Researcher: The target is a cupin domain-containing (S)-ureidoglycine aminohydrolase from flowering plants, and the binder is a nanobody, numbered sequentially.

Target: MAPKGPSRHGAPFAVNRWGCPPSKFPWTYSAKETCYLLKGKVKVYPEGSADEYVEIKAGDFVVFPKGMSCTWDVSETVDKHYNFE

Starting design: QVQLQESGGGLEQAGDSLRLSCAASGLTSSDGDTGWFRQAPGKEREFVAYIYSSSGSTYYTNSVKGRFTISRDNAKNTVYLQMNSLKPEDTAVYYCARKNLSRPGPPSEDSYYWGQGTQVTVSS

The predicted pose of the binder on its target:
């Protein structure tokens, strides 16, 4: 069963796009999010961690679980596709 | 129908202290992260101070660390920003924000419910 979406030419759901310049900010995911980074570089620190992080750069595919709290430390302007459940 | 109302802004001199309050009404106050953002004339809105709802831990932008303290009174559904050692660079409209849990996706204007803002002016 193909899922239904707004596009008749491809993906069953709208593919969202987002980006931001170099910056540091807190974040909490209110839904599970899949992310494909087109451009940029970011370190994602889980809440309460000073020196543990996941580095994400262009070409990476990442899944963020619902409820994850973190800090984003963007070192190169980010441009990504994302989707959520 | 969540509403946030900031108060406590005003005109201060450098070195003074000021306490901002943000009263929330509507749905439950315990559900989402809470924070303060600010916007200076001609600049984009920037993050200032944050409380993660899951743990109660706090996070601050570097320029205010050690001077500003965010705190929360769940019984009053109110969040505070204690601003000490004010500098002219702190002049801005201060907005409180509550994470909108029904809006998934990366950061955007719709990620938070916003108050109307309170002006803080610090004279040199």
């Amino acid at each position: 069963m193909a899922p239904k979406g707004p596009s008749r030419h491809g993906a069953p759901f709208a593919v969202n796009r987002w980006g931001c310049p170099p910056s540091k900010f807190p974040w909490t995911y209110s839904a599970k999010e899949t992310c494909y980074l087109l451009k940029g570089k970011v370190k994602v620190y889980p809440e309460g961690s000073a020196d543990e992080y996941v580095e994400i750069k262009a070409g990476d595919f990442v899944v963020f679980p619902k409820g994850m709290s973190c800090t984003w430390d963007v070192s190169e302007t980010v441009d990504k596709h994302y989707n959520f459940e | 129908q969540v509403q946030l109302q900031e108060s406590g802004g005003g005109l201060e001199q450098a070195g003074d202290s000021l306490r901002l309050s943000c009263a929330a009404s509507g749905l439950t106050s315990s559900d989402g992260d809470t924070g303060w953002f600010r916007q200076a004339p001609g600049k984009e809105r920037e993050f200032v101070a944050y409380i993660y709802s899951s743990s109660g831990s706090t996070y601050y932008t570097n320029s205010v660390k050690g001077r500003f303290t965010i705190s929360r009174d769940n019984a009053k559904n109110t969040v505070y920003l204690q601003m000490n050692s004010l500098k002219p660079e702190d002049t801005a409209v201060y907005y409180c924000a509550r994470k909108n849990l029904s809006r998934p996706g990366p950061p955007s204007e719709d990620s938070y419910y916003w108050g109307q803002g309170t002006q803080v002016t610090v004279s040199s």

How does it sit?

Modeller: CDR3 lies against target Trp18, Phe25, Trp27 and Tyr82. CDR2 covers target Pro26 and hydrogen-bonds to Glu47, while CDR1 reaches target Thr28. Every structure and outcome here is computed, with no binding measurements behind it.

Researcher: Take D33T+L101Y. In CDR1, Asp33 hydrogen-bonds to target Thr28; in CDR3, Leu101 grazes target Ser30.

Modeller: It underperforms badly in silico, with no reliable binding arrangement. Threonine may not replace the carboxylate's bond, or tyrosine may be too bulky.

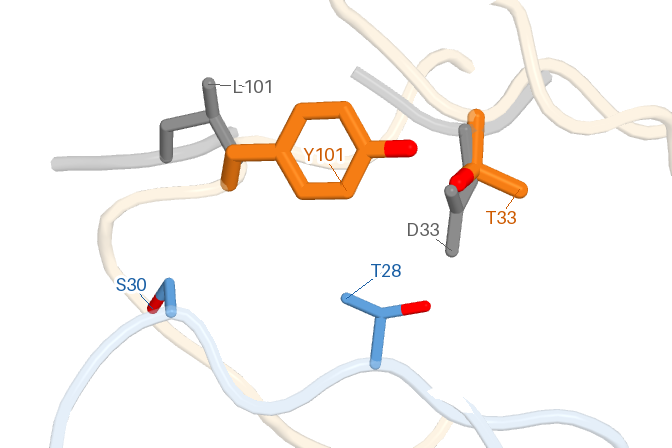
D33T+L101Y overlaid on the parent pose near target Thr28 and Ser30, with old side chains gray, new ones orange and target residues blue. Here and below, any dashes link polar atoms that lie close in one sampled model; the description keeps to bonds found in a majority of the models.

Researcher: What about P104G+P107F in CDR3? Pro104 touches target Phe84. Pro107 rests against target Trp18, Phe25 and Trp27, its backbone hydrogen-bonding to Trp18.

Modeller: In silico it underperforms by far, and its placement is uncertain. Proline stacks well on aromatic rings and stiffens loops, so losing both could cost fit and shape.

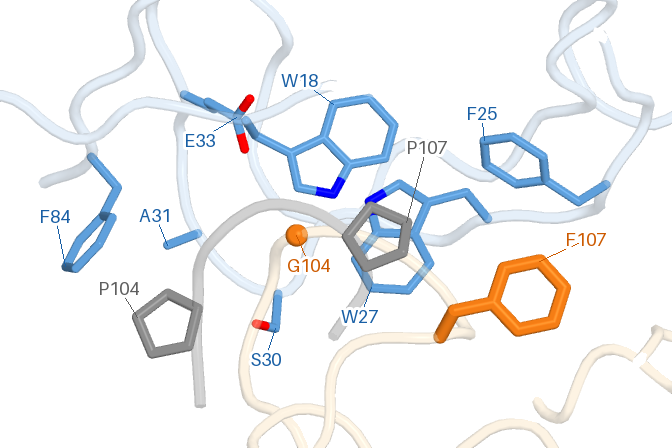
P104G+P107F overlaid on the parent pose near target Trp18, Phe25, Trp27 and Phe84.

Researcher: And P106D+Y112Q, also in CDR3? Pro106 meets target Trp18, Lys80 and Tyr82; Tyr112 leans on target Trp27.

Modeller: This design greatly underperforms in silico and has no dependable pose. Both mutations replace rings with polar groups, probably a poor match for this aromatic surface.

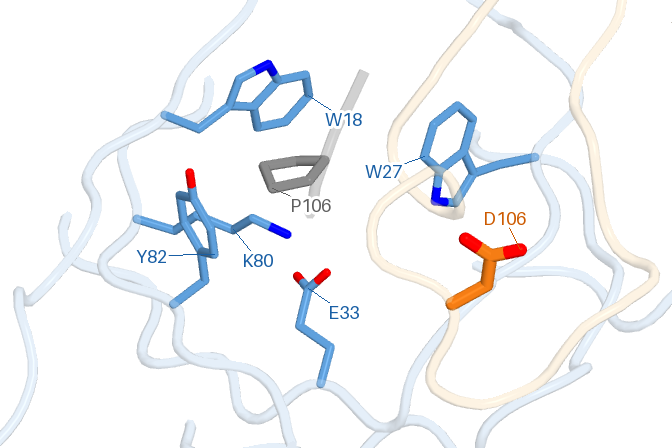
P106D overlaid on the parent pose near target Trp18, Lys80 and Tyr82.

Researcher: L101M+P106G changes the leucine beside target Ser30 and that same proline.

Modeller: It falls far short, underperforming in silico without a credible pose. Methionine is a mild substitution, so I suspect the glycine, which removes both ring contact and rigidity.

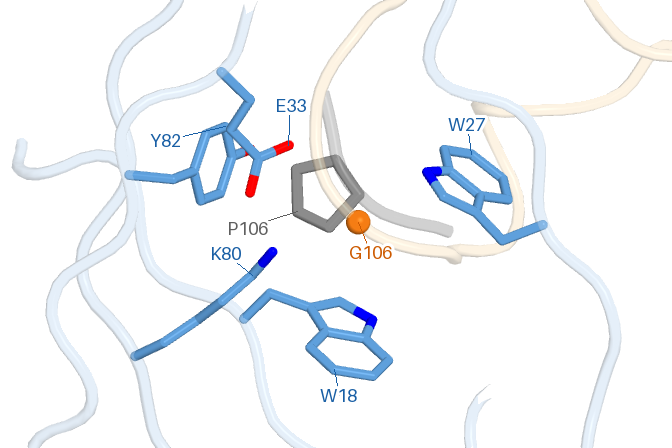
P106G beside target Trp18, Lys80 and Tyr82.

Researcher: How about S57L+P104G? Ser57 in CDR2 hydrogen-bonds to target Glu47, and Pro104 touches target Phe84.

Modeller: It outperforms the start in silico and becomes the parent sequence. Leu57 rests against Glu47 without the bond. Gly104 only brushes target Ser30, Ala31 and Phe84, but binder Arg103 gains a backbone hydrogen bond to Ser30. Glycine may let the loop settle there, though either mutation could supply the gain. Its acceptance here points to P107F as the earlier problem.

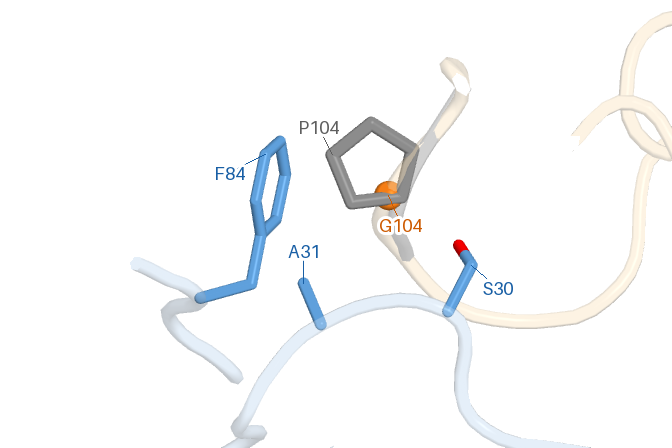
P104G beside target Ser30, Ala31 and Phe84.

Researcher: Consider Y52K+P106I. Tyr52 in CDR2 contacts target Pro26, Glu47, Ser69 and Cys70, hydrogen-bonding to Thr71 and the Cys70 backbone. Pro106 sits against target Trp18, Lys80 and Tyr82.

Modeller: The pair underperforms heavily in silico, with no trustworthy placement. Lysine lacks tyrosine's flat face, and isoleucine, though nonpolar, cannot constrain the backbone as proline does.

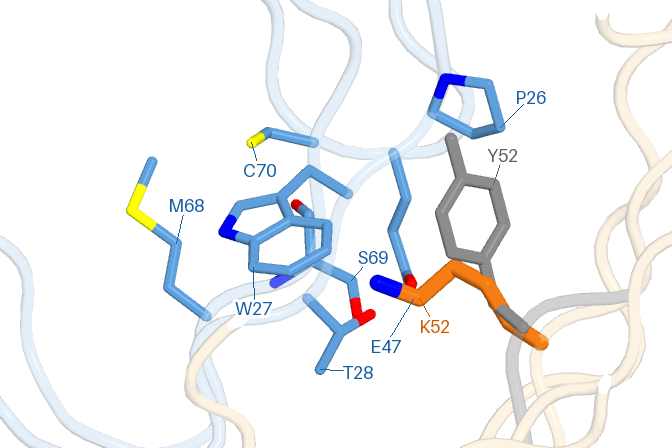
Y52K overlaid on the parent pose near target Pro26, Glu47, Ser69 and Cys70.

Researcher: D33E+Y52Q alters that tyrosine and the aspartate bonded to target Thr28.

Modeller: Again the design underperforms severely in silico, its pose unresolved. Glutamine keeps polarity but loses the ring against target Pro26, while glutamate may overreach Thr28.

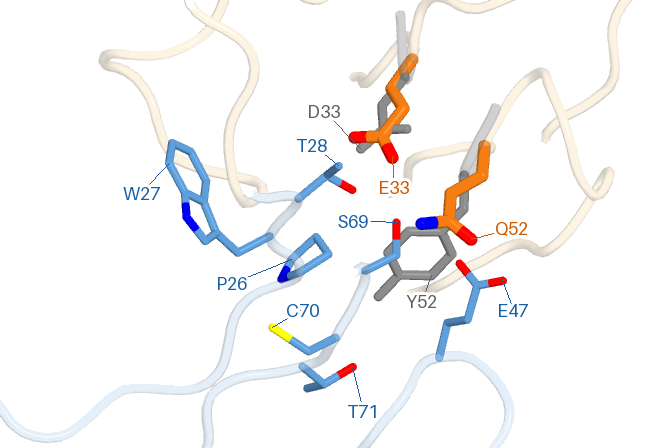
D33E+Y52Q overlaid on the parent pose near target Pro26, Thr28 and Thr71.

Researcher: What of L101T+P107I? Leu101 skims target Ser30, and Pro107 nestles among target Trp18, Phe25 and Trp27.

Modeller: It underperforms in silico by a wide margin and finds no convincing pose. Branched isoleucine probably fits those rings less well than compact proline, although the threonine could contribute.

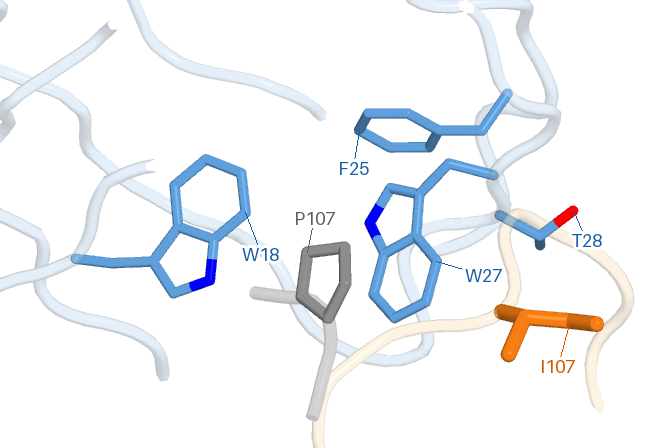
P107I overlaid on the parent pose near target Trp18, Phe25 and Trp27.

Researcher: Take Y59H+P106R. Tyr59 in CDR2 touches target Pro26 and Thr71; Pro106 meets target Trp18, Lys80 and Tyr82.

Modeller: In silico, this one underperforms sharply, with no reliable arrangement. Histidine offers less nonpolar surface, and arginine brings bulk and positive charge near target Lys80.

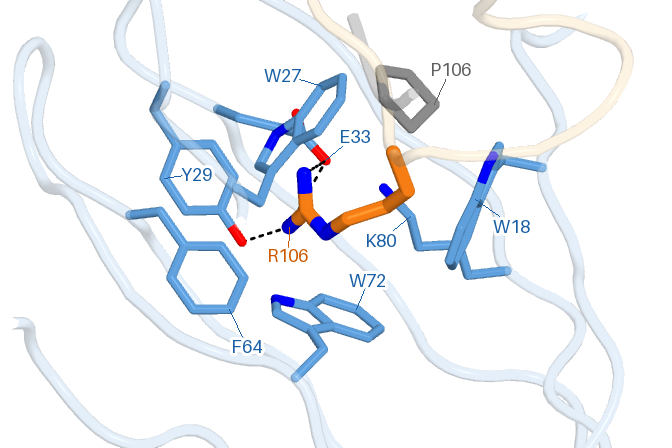
P106R with target Trp18, Trp27, Glu33 and Lys80.

Researcher: And G105A+P107V? Gly105 in CDR3 lightly touches target Trp27, Glu33, Tyr82 and Phe84, while Pro107 holds the backbone bond to target Trp18.

Modeller: It strongly underperforms in silico, leaving the pose uncertain. Even these small side chains may distort a turn built from glycine and proline.

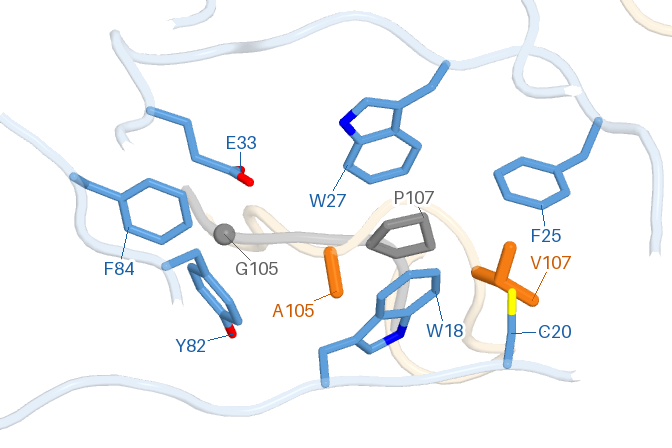
G105A+P107V with target Trp18, Phe25, Trp27 and Tyr82.

Researcher: S55R+G105I changes that glycine and CDR2's Ser55, which hydrogen-bonds to target Glu47.

Modeller: The design underperforms markedly in silico and lacks a dependable pose. Arginine could in principle pair with Glu47, so crowding by isoleucine seems the likelier cause.

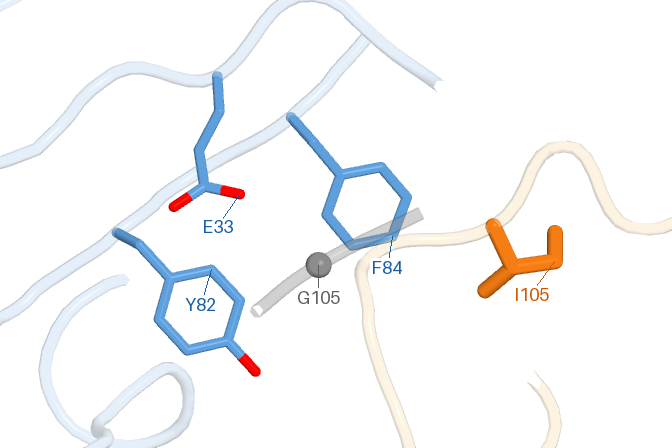
G105I overlaid on the parent pose near target Glu33, Tyr82 and Phe84.

Researcher: What about L57S+Y59W? Leu57 rests on target Glu47, and Tyr59 on target Pro26 and Thr71.

Modeller: This outperforms the parent sequence in silico, and both mutations carry forward. Ser57 regains its hydrogen bond to Glu47. Trp59 covers target Phe25 and Pro26, losing Thr71, and the binder's framework Phe47 now reaches Phe25 too. Broader ring contact, the restored bond or both may help. The leucine was evidently dispensable.

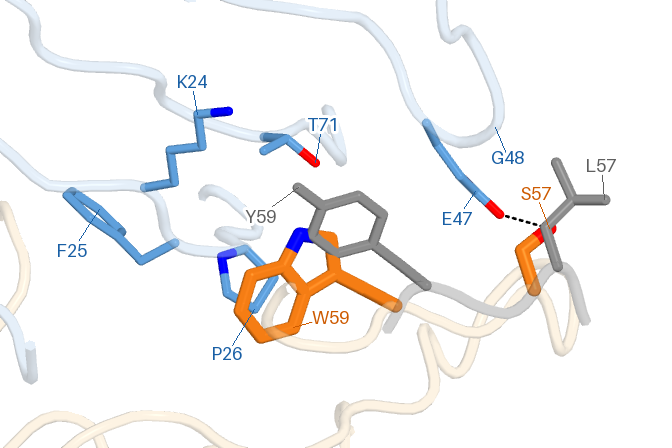
L57S+Y59W with target Phe25, Pro26, Glu47 and Thr71.

Researcher: Consider S57R+S108N. Ser57 bonds to target Glu47, while Ser108 in CDR3 has no lasting target contact.

Modeller: It roughly matches the parent sequence in silico and is not kept. Arg57 forms a salt bridge with Glu47 and touches target Gly48; Asn108 makes no stable contact. The bridge may merely replace the serine's bond at a cost in flexibility.

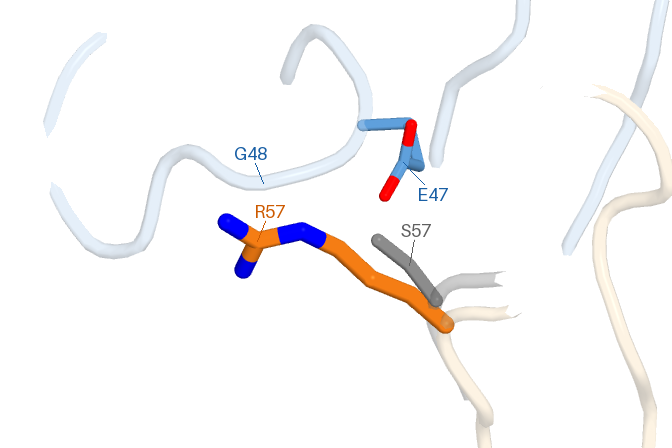
S57R beside target Glu47 and Gly48.

Researcher: How does Y52F+S55K fare? Tyr52 lies against target Pro26 and bonds to Cys70 and Thr71; Ser55 bonds to target Glu47.

Modeller: In silico it outperforms the parent sequence and replaces it. Phe52 keeps target Pro26, Glu47 and Ser69 but loses both hydrogen bonds, suggesting the ring matters more than the hydroxyl. Lys55 lies against Glu47, and both it and Ser57 make backbone hydrogen bonds with that residue. Lysine's charge may help, but no salt bridge appears, and neither mutation can be credited alone.

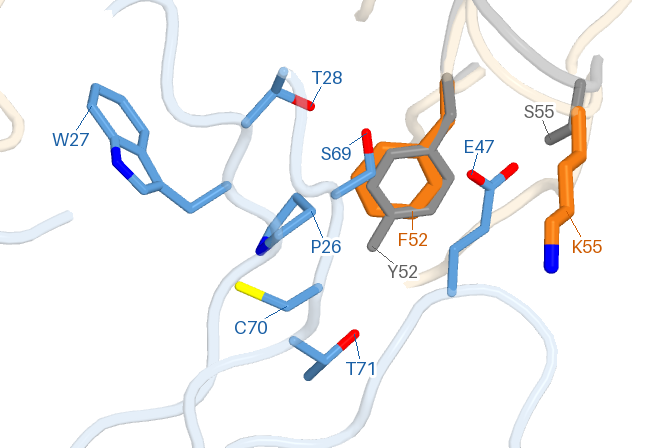
Y52F+S55K with target Pro26, Glu47, Ser69 and Thr71.

Researcher: And P106L+P107I? Pro106 now touches target Trp18 and Tyr82, and Pro107 still meets target Trp18, Phe25 and Trp27.

Modeller: It underperforms drastically in silico, with no credible placement. Both replacements are hydrophobic, so proline's shape and backbone constraint probably matter beyond its nonpolar surface.

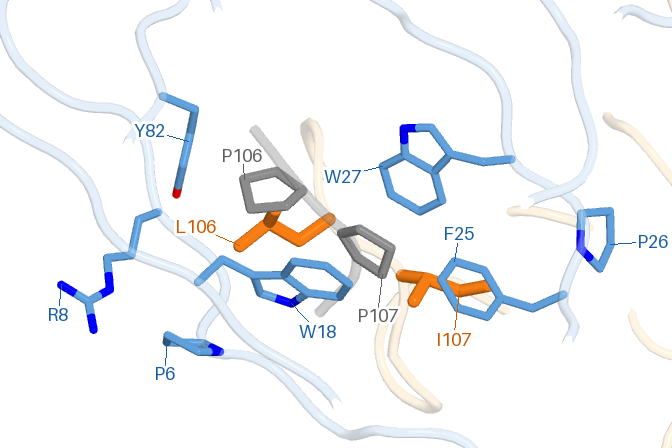
P106L+P107I with target Trp18, Phe25, Trp27 and Tyr82.

Researcher: Take S57L+G104K. Ser57 hydrogen-bonds to target Glu47, and Gly104 brushes target Ser30, Ala31 and Phe84.

Modeller: This design greatly underperforms in silico, its pose unsettled. Leu57 was tolerated earlier, so lysine crowding the CDR3 turn is the stronger suspect, though the serine may matter more in the altered CDR2.

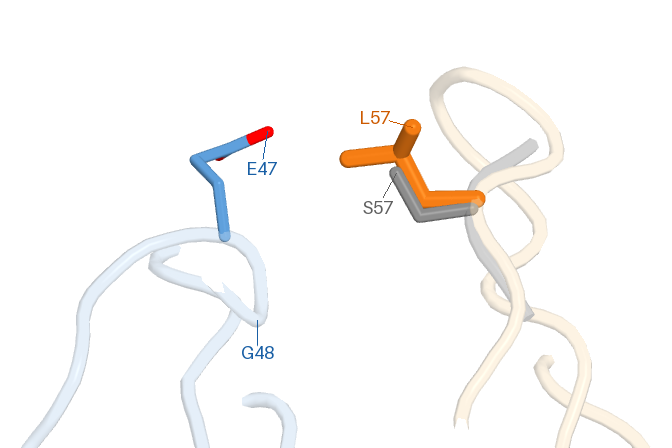
S57L beside target Glu47 and Gly48.

Researcher: Which design is best overall?

Modeller: The one carrying Y52F+S55K+Y59W+P104G. It far outperforms the start in silico, with a confidently predicted interface in which Trp59 also touches target Thr71.

Final design: QVQLQESGGGLEQAGDSLRLSCAASGLTSSDGDTGWFRQAPGKEREFVAYIFSSKGSTWYTNSVKGRFTISRDNAKNTVYLQMNSLKPEDTAVYYCARKNLSRGGPPSEDSYYWGQGTQVTVSS

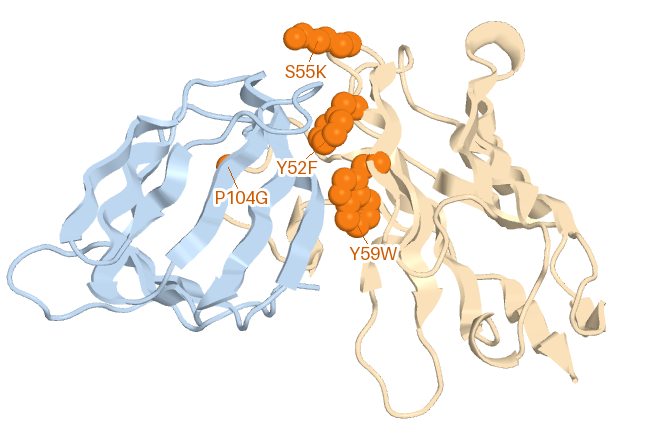
The final complex, with the target pale blue, the binder pale orange and side chains differing from the start as orange spheres.

Researcher: What does this target want from a binder?

Modeller: The predictions favor keeping Gly105, Pro106 and Pro107 against the target's Trp18, Phe25, Trp27 and Tyr82. Every design changing one fares far worse, although each carries a second mutation. Glycine suits binder position 104, beside Arg103's backbone bond to target Ser30.

Around target Phe25 and Pro26, they favor aromatic rings: the binder's Phe47, Tyr50, Phe52 and Trp59. Target Glu47 suits hydrogen-bonding partners, here Lys55 and Ser57, while a salt bridge from position 57 brings no clear gain. Binder Asp33, Lys99, Ser111 and Tyr112 persist around target Trp27 and Thr28, though their individual worth is unresolved.

The predictions argue against bulk or charge in the CDR3 turn, against replacing Pro106 or Pro107 even with hydrophobic residues, and against trading the ring at position 52 for a flexible polar side chain.